# Mutational analysis of a nanobody designed against a DUF3617 family protein

The nanobody covers a surface made mostly of β-strands on its target, a DUF3617 family protein from Sphingomonadales. Nonpolar and aromatic side chains lie there beside glycines, glutamines and a few charged residues. The structures and binding effects described here, however plausible, are computed and have not been measured.

Target sequence: MAAAVAGTLLLAPAAAQSPSMAMLGTLQTGQWDIRYREGSAATRLCVRTGREFIQLKHGGAGACSRFVVEDAPGMVTVQYTCRGNGYGRTSIRRETPALVQIESQGIADGQPFALTAEARRTGACR

Starting nanobody: QVQLVETGGGLVQPGGSLRLSCAASGFNFSDSLMGWARQVPGKGLEWVSYILDERFIYYQDSVKGRFTISRDNAKSTVYLQMNSLKPEDTAVYYCATLFFLRGGGGAYTSWGQGTQVTVSS

Computed backbone of the complex, before any changes:
Amino acid sequence: MAAAVAGTLLLAPAAAQSPSMAMLGTLQTGQWDIRYREGSAATRLCVRTGREFIQLKHGGAGACSRFVVEDAPGMVTVQYTCRGNGYGRTSIRRETPALVQIESQGIADGQPFALTAEARRTGACR
Amino acid sequence: QVQLVETGGGLVQPGGSLRLSCAASGFNFSDSLMGWARQVPGKGLEWVSYILDERFIYYQDSVKGRFTISRDNAKSTVYLQMNSLKPEDTAVYYCATLFFLRGGGGAYTSWGQGTQVTVSS
């Protein structure tokens, strides 16, 4: 019985192109220093996936959903909504795997915000 | 030279409606957060509503269900439809924007000249 010759073709998924926000995965892991152009105090962030840069204003609070607006080799733009605490739109531009420029704007605690930050890897996380 | 020009203010009775318009120029309107603030007598400046796009809209609790913000990116114009107006809505209403300069030059806020809304019997 010739059941093995069904001629199974390997079908590639038509929609599969690349992982969502692949550029963030190219960033070095470790501790990053974040400096804000608007004069806020510099902060530190332990980066594991690169997605830690999306919600600098809102932090890791609550249930925030995300929507990718732009996903390119050098630039990612994400809109996110934090139920009950506003929303943001963040653009992350890679200059090197250890250096990114961040622009983020939106609403937090009922107030408009806009920030520009430079993040630079400085070492290992503690 | 950012310009924001408000129109549509006026005198209206309680329960009435007004539609404010803000024509914008001198910046990348489509990528900018647009909004309305108001100067209420005796209370200082307070934010009323913001819009980035149709999915990212905010309203102050006191105006939810009565006010609707919208934008037309082709006309570089933001609107505030104000229904069921109350005397406490009496204020000068300002159009506002937060925008980024090209090349990472930072974030800026700009304001219009304001339009008076008076809700009175």

Numbering is sequential along each chain and follows no antibody scheme. At the start, binder W47, Y50, Y58 and L98 gather around target I107 and P112, while binder L33 rests on target G106. In CDR2, L52 and F56 meet target Y87. In CDR3, F100 lies across target E103, S104, Q105 and A114.

1. Relative to the starting design, F99Y is predicted to make the interaction with the target stronger. Neither ring holds a steady target contact at this CDR3 position, and binder R55 loses its contact with target F67. The interface therefore does not explain the benefit of the added hydroxyl. F99Y is carried forward.

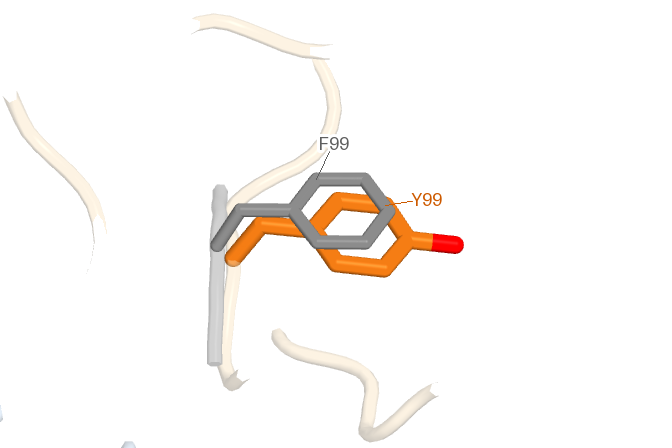
Close-up of F99Y, with the old side chain gray and the new one orange; target residues, blue in these views, are too distant to appear here. Throughout, dashed lines are the polar contacts of just the one model drawn; the text goes by what most predictions agree on, which may be fewer bonds.

2. The F56L/R102G mutant is predicted to show stronger binding than the running best. In CDR2, leucine keeps the phenylalanine's contacts with target Q79 and Y87 and its backbone hydrogen bond to Y87, so a ring seems unnecessary. In CDR3, R102 has no lasting partner, and its glycine replacement only grazes target E103. Either mutation could account for the gain, and both are kept.

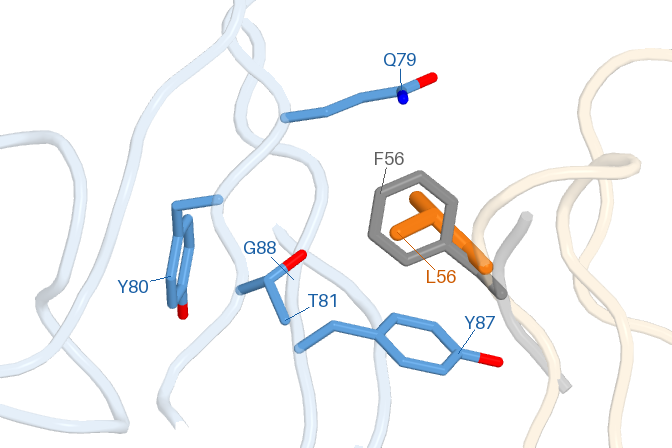
F56L beside target Q79, Y80, T81, Y87 and G88.

3. The F100Y/A107H mutant, set against the running best, is a far weaker binder in the prediction. Before the change, binder F100 covers target E103 to Q105 and A114, while binder A107 sits against target E38 and A114 with a backbone hydrogen bond to E38. The mutant cannot be placed reliably on the target. Both CDR3 side chains grow, so crowding at either is plausible, and the pair is dropped.

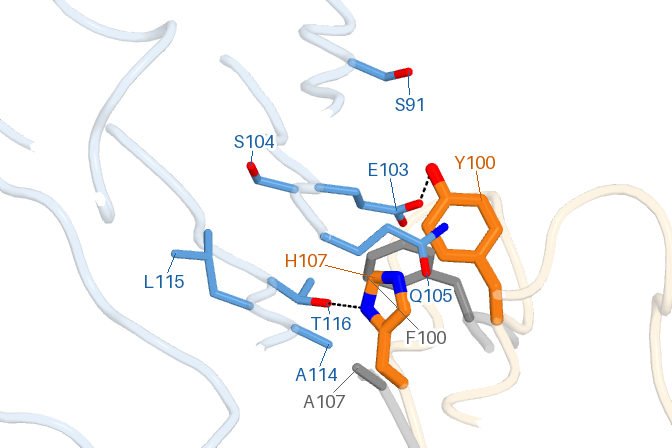
F100Y and A107H with target E103 to Q105 and A114 to T116.

4. Introduced into the binder, L56I lowers the predicted affinity. Isoleucine still meets target Q79 and Y87 and also reaches G88, but the backbone hydrogen bond to Y87 disappears, as does the contact between binder L52 and that tyrosine. Branching next to the backbone may shift CDR2 against the target strand. L56 stays.

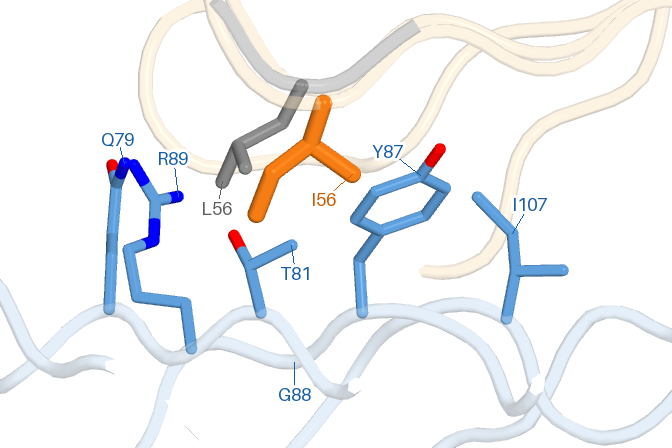
L56I among target Q79, T81, Y87, G88 and R89.

5. Relative to the running best, L33I with L56N makes the modelled interaction much weaker. Binder L33, in CDR1, originally rests on target G106, and binder L56 on target Q79 and Y87; no dependable bound structure emerges once they are replaced. The altered branching at 33 or the polar amide at 56 could be responsible. Neither is retained.

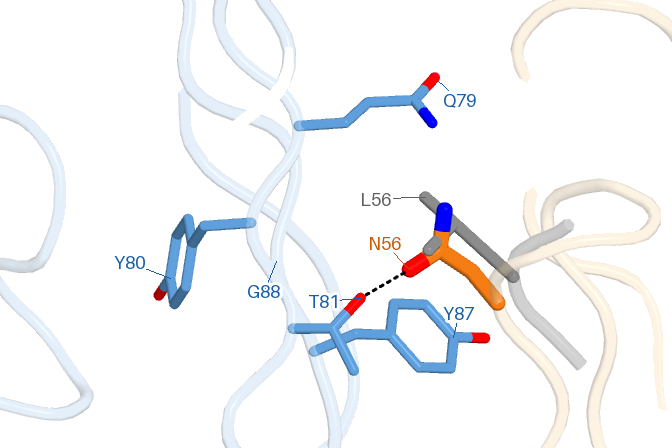
L56N near target Q79, T81 and Y87.

6. The L33I single mutant is expected to bind far more weakly than the running best. Where leucine sits firmly on target G106, isoleucine only brushes target Q105, G106 and I107. Binder Y58 also loses target I107, and a new backbone hydrogen bond from binder A107 to target T116 does not compensate. Since the two side chains are isomers, shape appears to be what matters, and L33I alone could explain the preceding result. It is discarded.

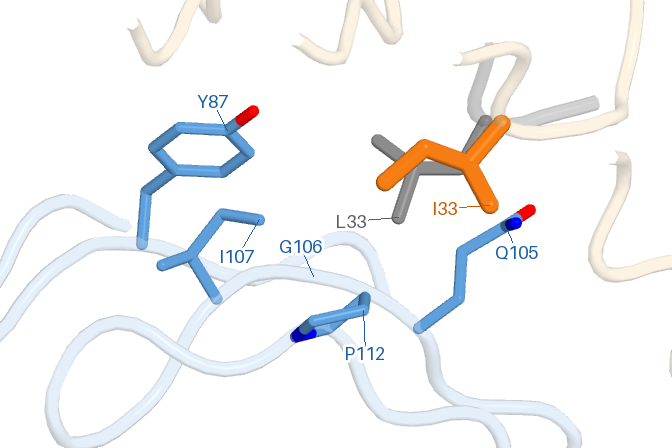
L33I facing target Q105, G106, I107 and P112.

7. The D53N/F100Y mutant, set against the running best, is computed to be a much weaker binder. In CDR2, D53 has only a marginal contact with target Q79 by this stage, whereas binder F100 spans target E103 to Q105 and A114. The mutant has no trustworthy placement and is set aside. Suspicion falls on the tyrosine hydroxyl, shared with mutant 3, although neither mutant isolates it.

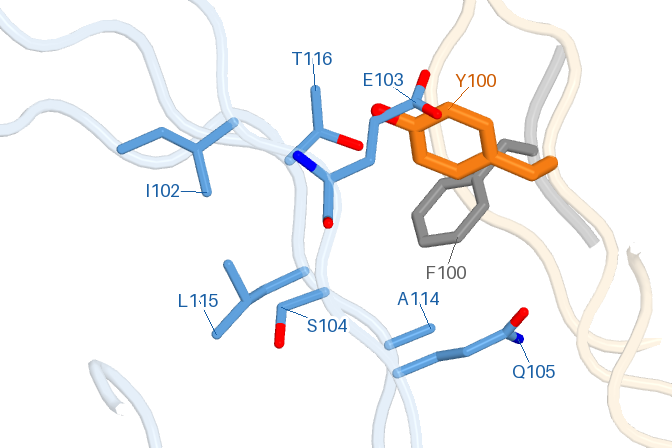
F100Y, laid onto the earlier design's pose, with target E103, S104, Q105 and A114.

8. Introduced together, L52D and G102S severely compromise the predicted affinity. Binder L52 lies against target Y87, R89 and Q105, while binder G102 scarcely reaches target E103. The new contacts cannot be assigned with confidence. Aspartate could in principle pair with target R89, but losing leucine's nonpolar surface and partly burying a charge may cost more. The serine may also contribute, and both mutations are dropped.

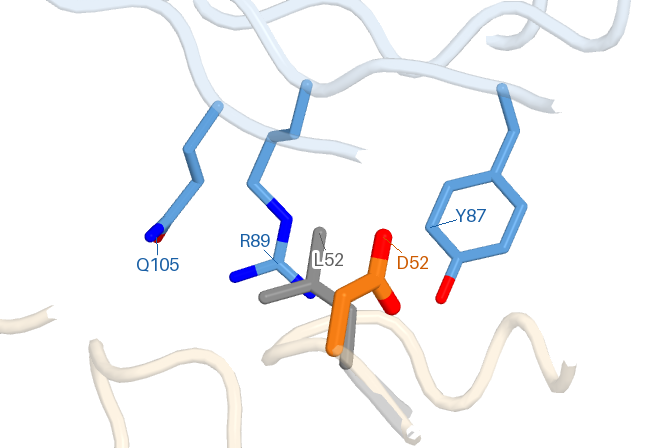
L52D, laid onto the earlier design's pose, next to target Y87, R89 and Q105.

9. Relative to the running best, G105F is predicted to weaken the interaction greatly. Glycine and phenylalanine alike only skim target R37, so the contacts offer no explanation. One possibility is that CDR3 relies on backbone conformations that glycine adopts most easily. Binder G105 is retained.

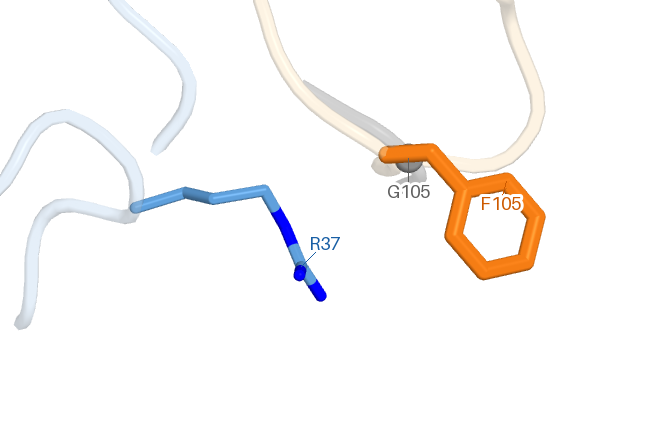
G105F with target R37.

10. The A107V mutant is expected to show much weaker binding than the running best. The binder's alanine fits against target E38 and A114 and forms a backbone hydrogen bond to E38, whereas valine yields no convincing complex. Space between the target loop and strand seems too limited for a larger side chain, which would also fit the histidine of mutant 3. Alanine stays.

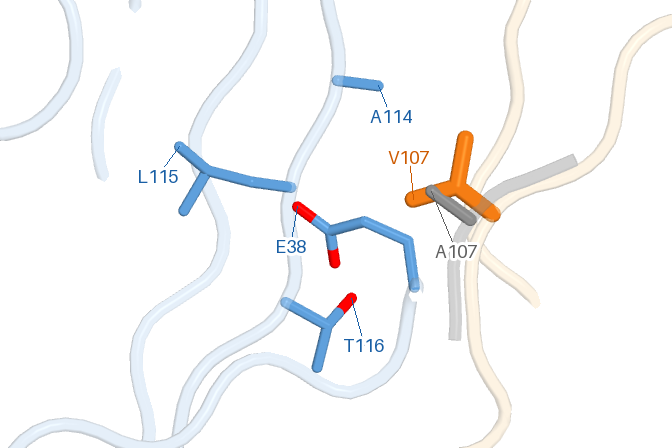
A107V beside target E38, A114, L115 and T116.

11. The Y58W/L98R mutant, set against the running best, is a far weaker binder as modelled. In CDR2, tryptophan preserves the tyrosine's contacts with target I107 and G110. In CDR3, arginine trades leucine's packing against target P112, F113 and A114 for a hydrogen bond to the P112 backbone, and binder F100 and A107 both lose target A114. A charge on this nonpolar patch is the likelier cause, though the two effects are not separated. Neither mutation is kept.

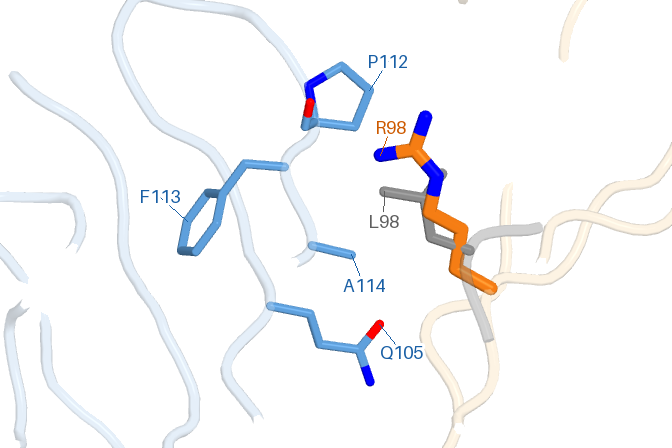
L98R with target Q105, P112, F113 and A114.

12. Introduced into the binder, Y50D and Y58F give a sharply reduced computed affinity. Both CDR2 tyrosines touch target I107, with Y50 also on target P112 and Y58 on target G110. How the mutant would sit is uncertain. A carboxylate facing isoleucine and proline is probably more disruptive than a missing hydroxyl, but the pair cannot establish this. The running best is unchanged.

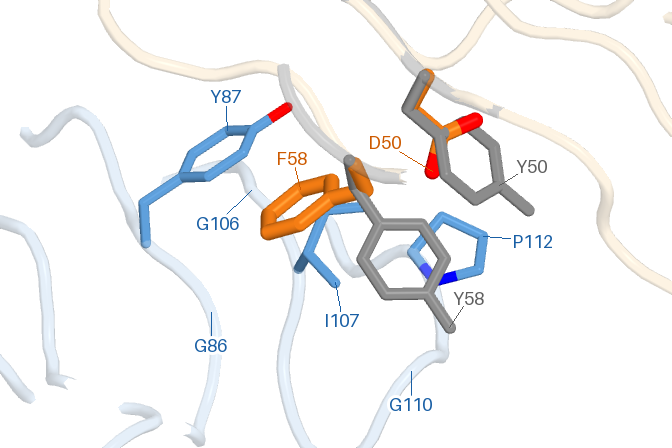
Y58F and Y50D, laid onto the earlier design's pose, near target Y87, I107, G110 and P112.

13. Relative to the running best, L33F with I57K makes the predicted interaction far weaker. Binder L33 rests on target G106, and I57 in CDR2 lightly touches target Y87; the mutant gives no reliable arrangement to compare. A bulky ring may fit poorly at the shape-sensitive position 33, although the added charge at 57 cannot be excluded. Both are discarded.

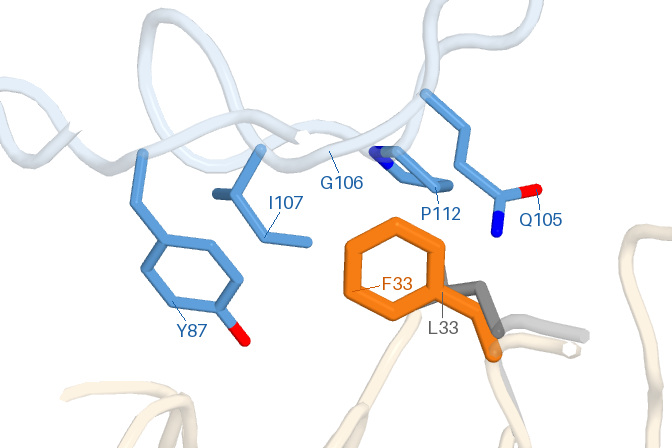
L33F among target Y87, Q105, G106, I107 and P112.

14. The G105N/G106E mutant is expected to bind much more weakly than the running best. Both CDR3 glycines graze target R37, and binder G106 also brushes target E38 and T116. The mutant's position on the target is unresolved. Replacing the glycines may restrict the loop, and the new glutamate could be repelled by target E38. The glycines remain.

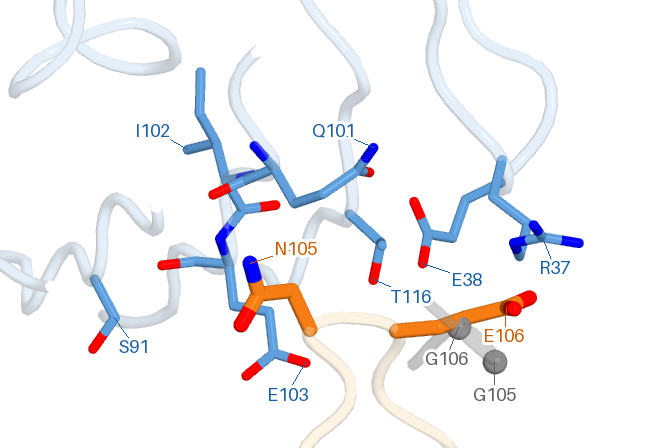
G105N and G106E, laid onto the earlier design's pose, with target R37, E38, E103 and T116.

15. The Y50L/T109K mutant, set against the running best, is predicted to be a stronger binder. Leucine maintains the tyrosine's contacts with target I107 and P112, while CDR3 position 109 has no stable target contact before or after. Taken with mutant 12, this suggests that position 50 needs nonpolar surface but no ring. The gain cannot be assigned to one mutation, and both are carried forward.

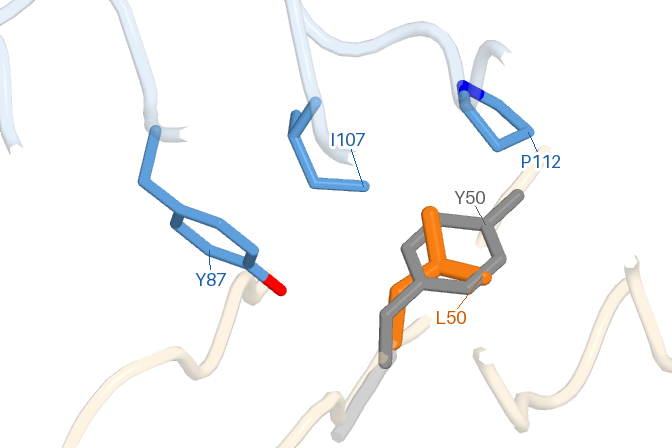
Y50L beside target Y87, I107 and P112.

16. Introduced into the binder, L33G greatly compromises the expected affinity. In the running best, binder L33 now lies against target I107 and P112. With glycine there, no credible bound structure is obtained, possibly because removing the side chain leaves a gap in the nonpolar cluster. The mutation is not kept.

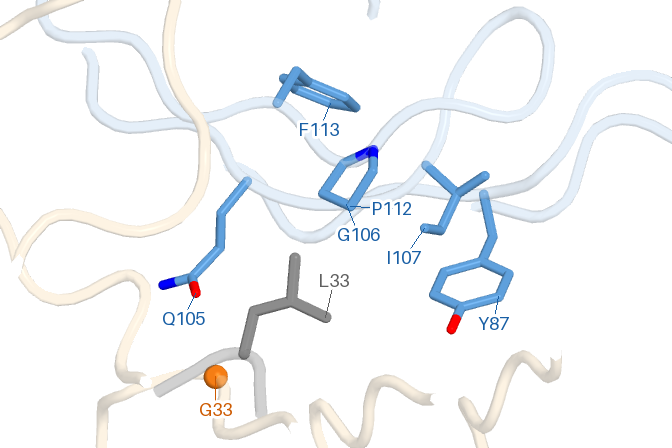
L33G facing target Q105, G106, I107, P112 and F113.

The best design overall is mutant 15, which carries Y50L, F56L, F99Y, R102G and T109K. It is predicted to bind far more strongly than the starting nanobody, and its interface is modelled with confidence.

Final nanobody: QVQLVETGGGLVQPGGSLRLSCAASGFNFSDSLMGWARQVPGKGLEWVSLILDERLIYYQDSVKGRFTISRDNAKSTVYLQMNSLKPEDTAVYYCATLYFLGGGGGAYKSWGQGTQVTVSS

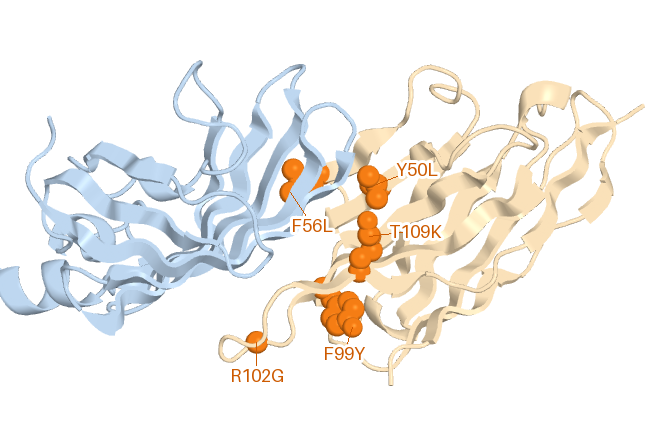
The whole final complex, with the target pale blue, the binder pale orange and side chains that differ from the start as orange spheres.

The predictions favor a binder that covers target I107 and P112 to A114 with closely fitted nonpolar side chains, here L33, W47, L50, Y58 and L98. Leucine is preferred to every alternative tried at binder position 33. Around target Y87, the favored arrangement has leucines at binder positions 52 and 56, the latter keeping its backbone hydrogen bond. In CDR3, it has phenylalanine at 100, glycines at 105 and 106, and a small alanine at 107. The remaining hydrogen bonds also involve backbone, linking binder D31, L98 and A107 to target R89, Q105 and E38, respectively.

On the evidence of single mutations, the predictions disfavor β-branched side chains at binder positions 33, 56 and 107, glycine at 33 and a bulky ring at 105. Less certainly, because the evidence comes from paired mutations, they disfavor a hydroxyl on the ring at 100 and charged side chains at 50, 52 and 98.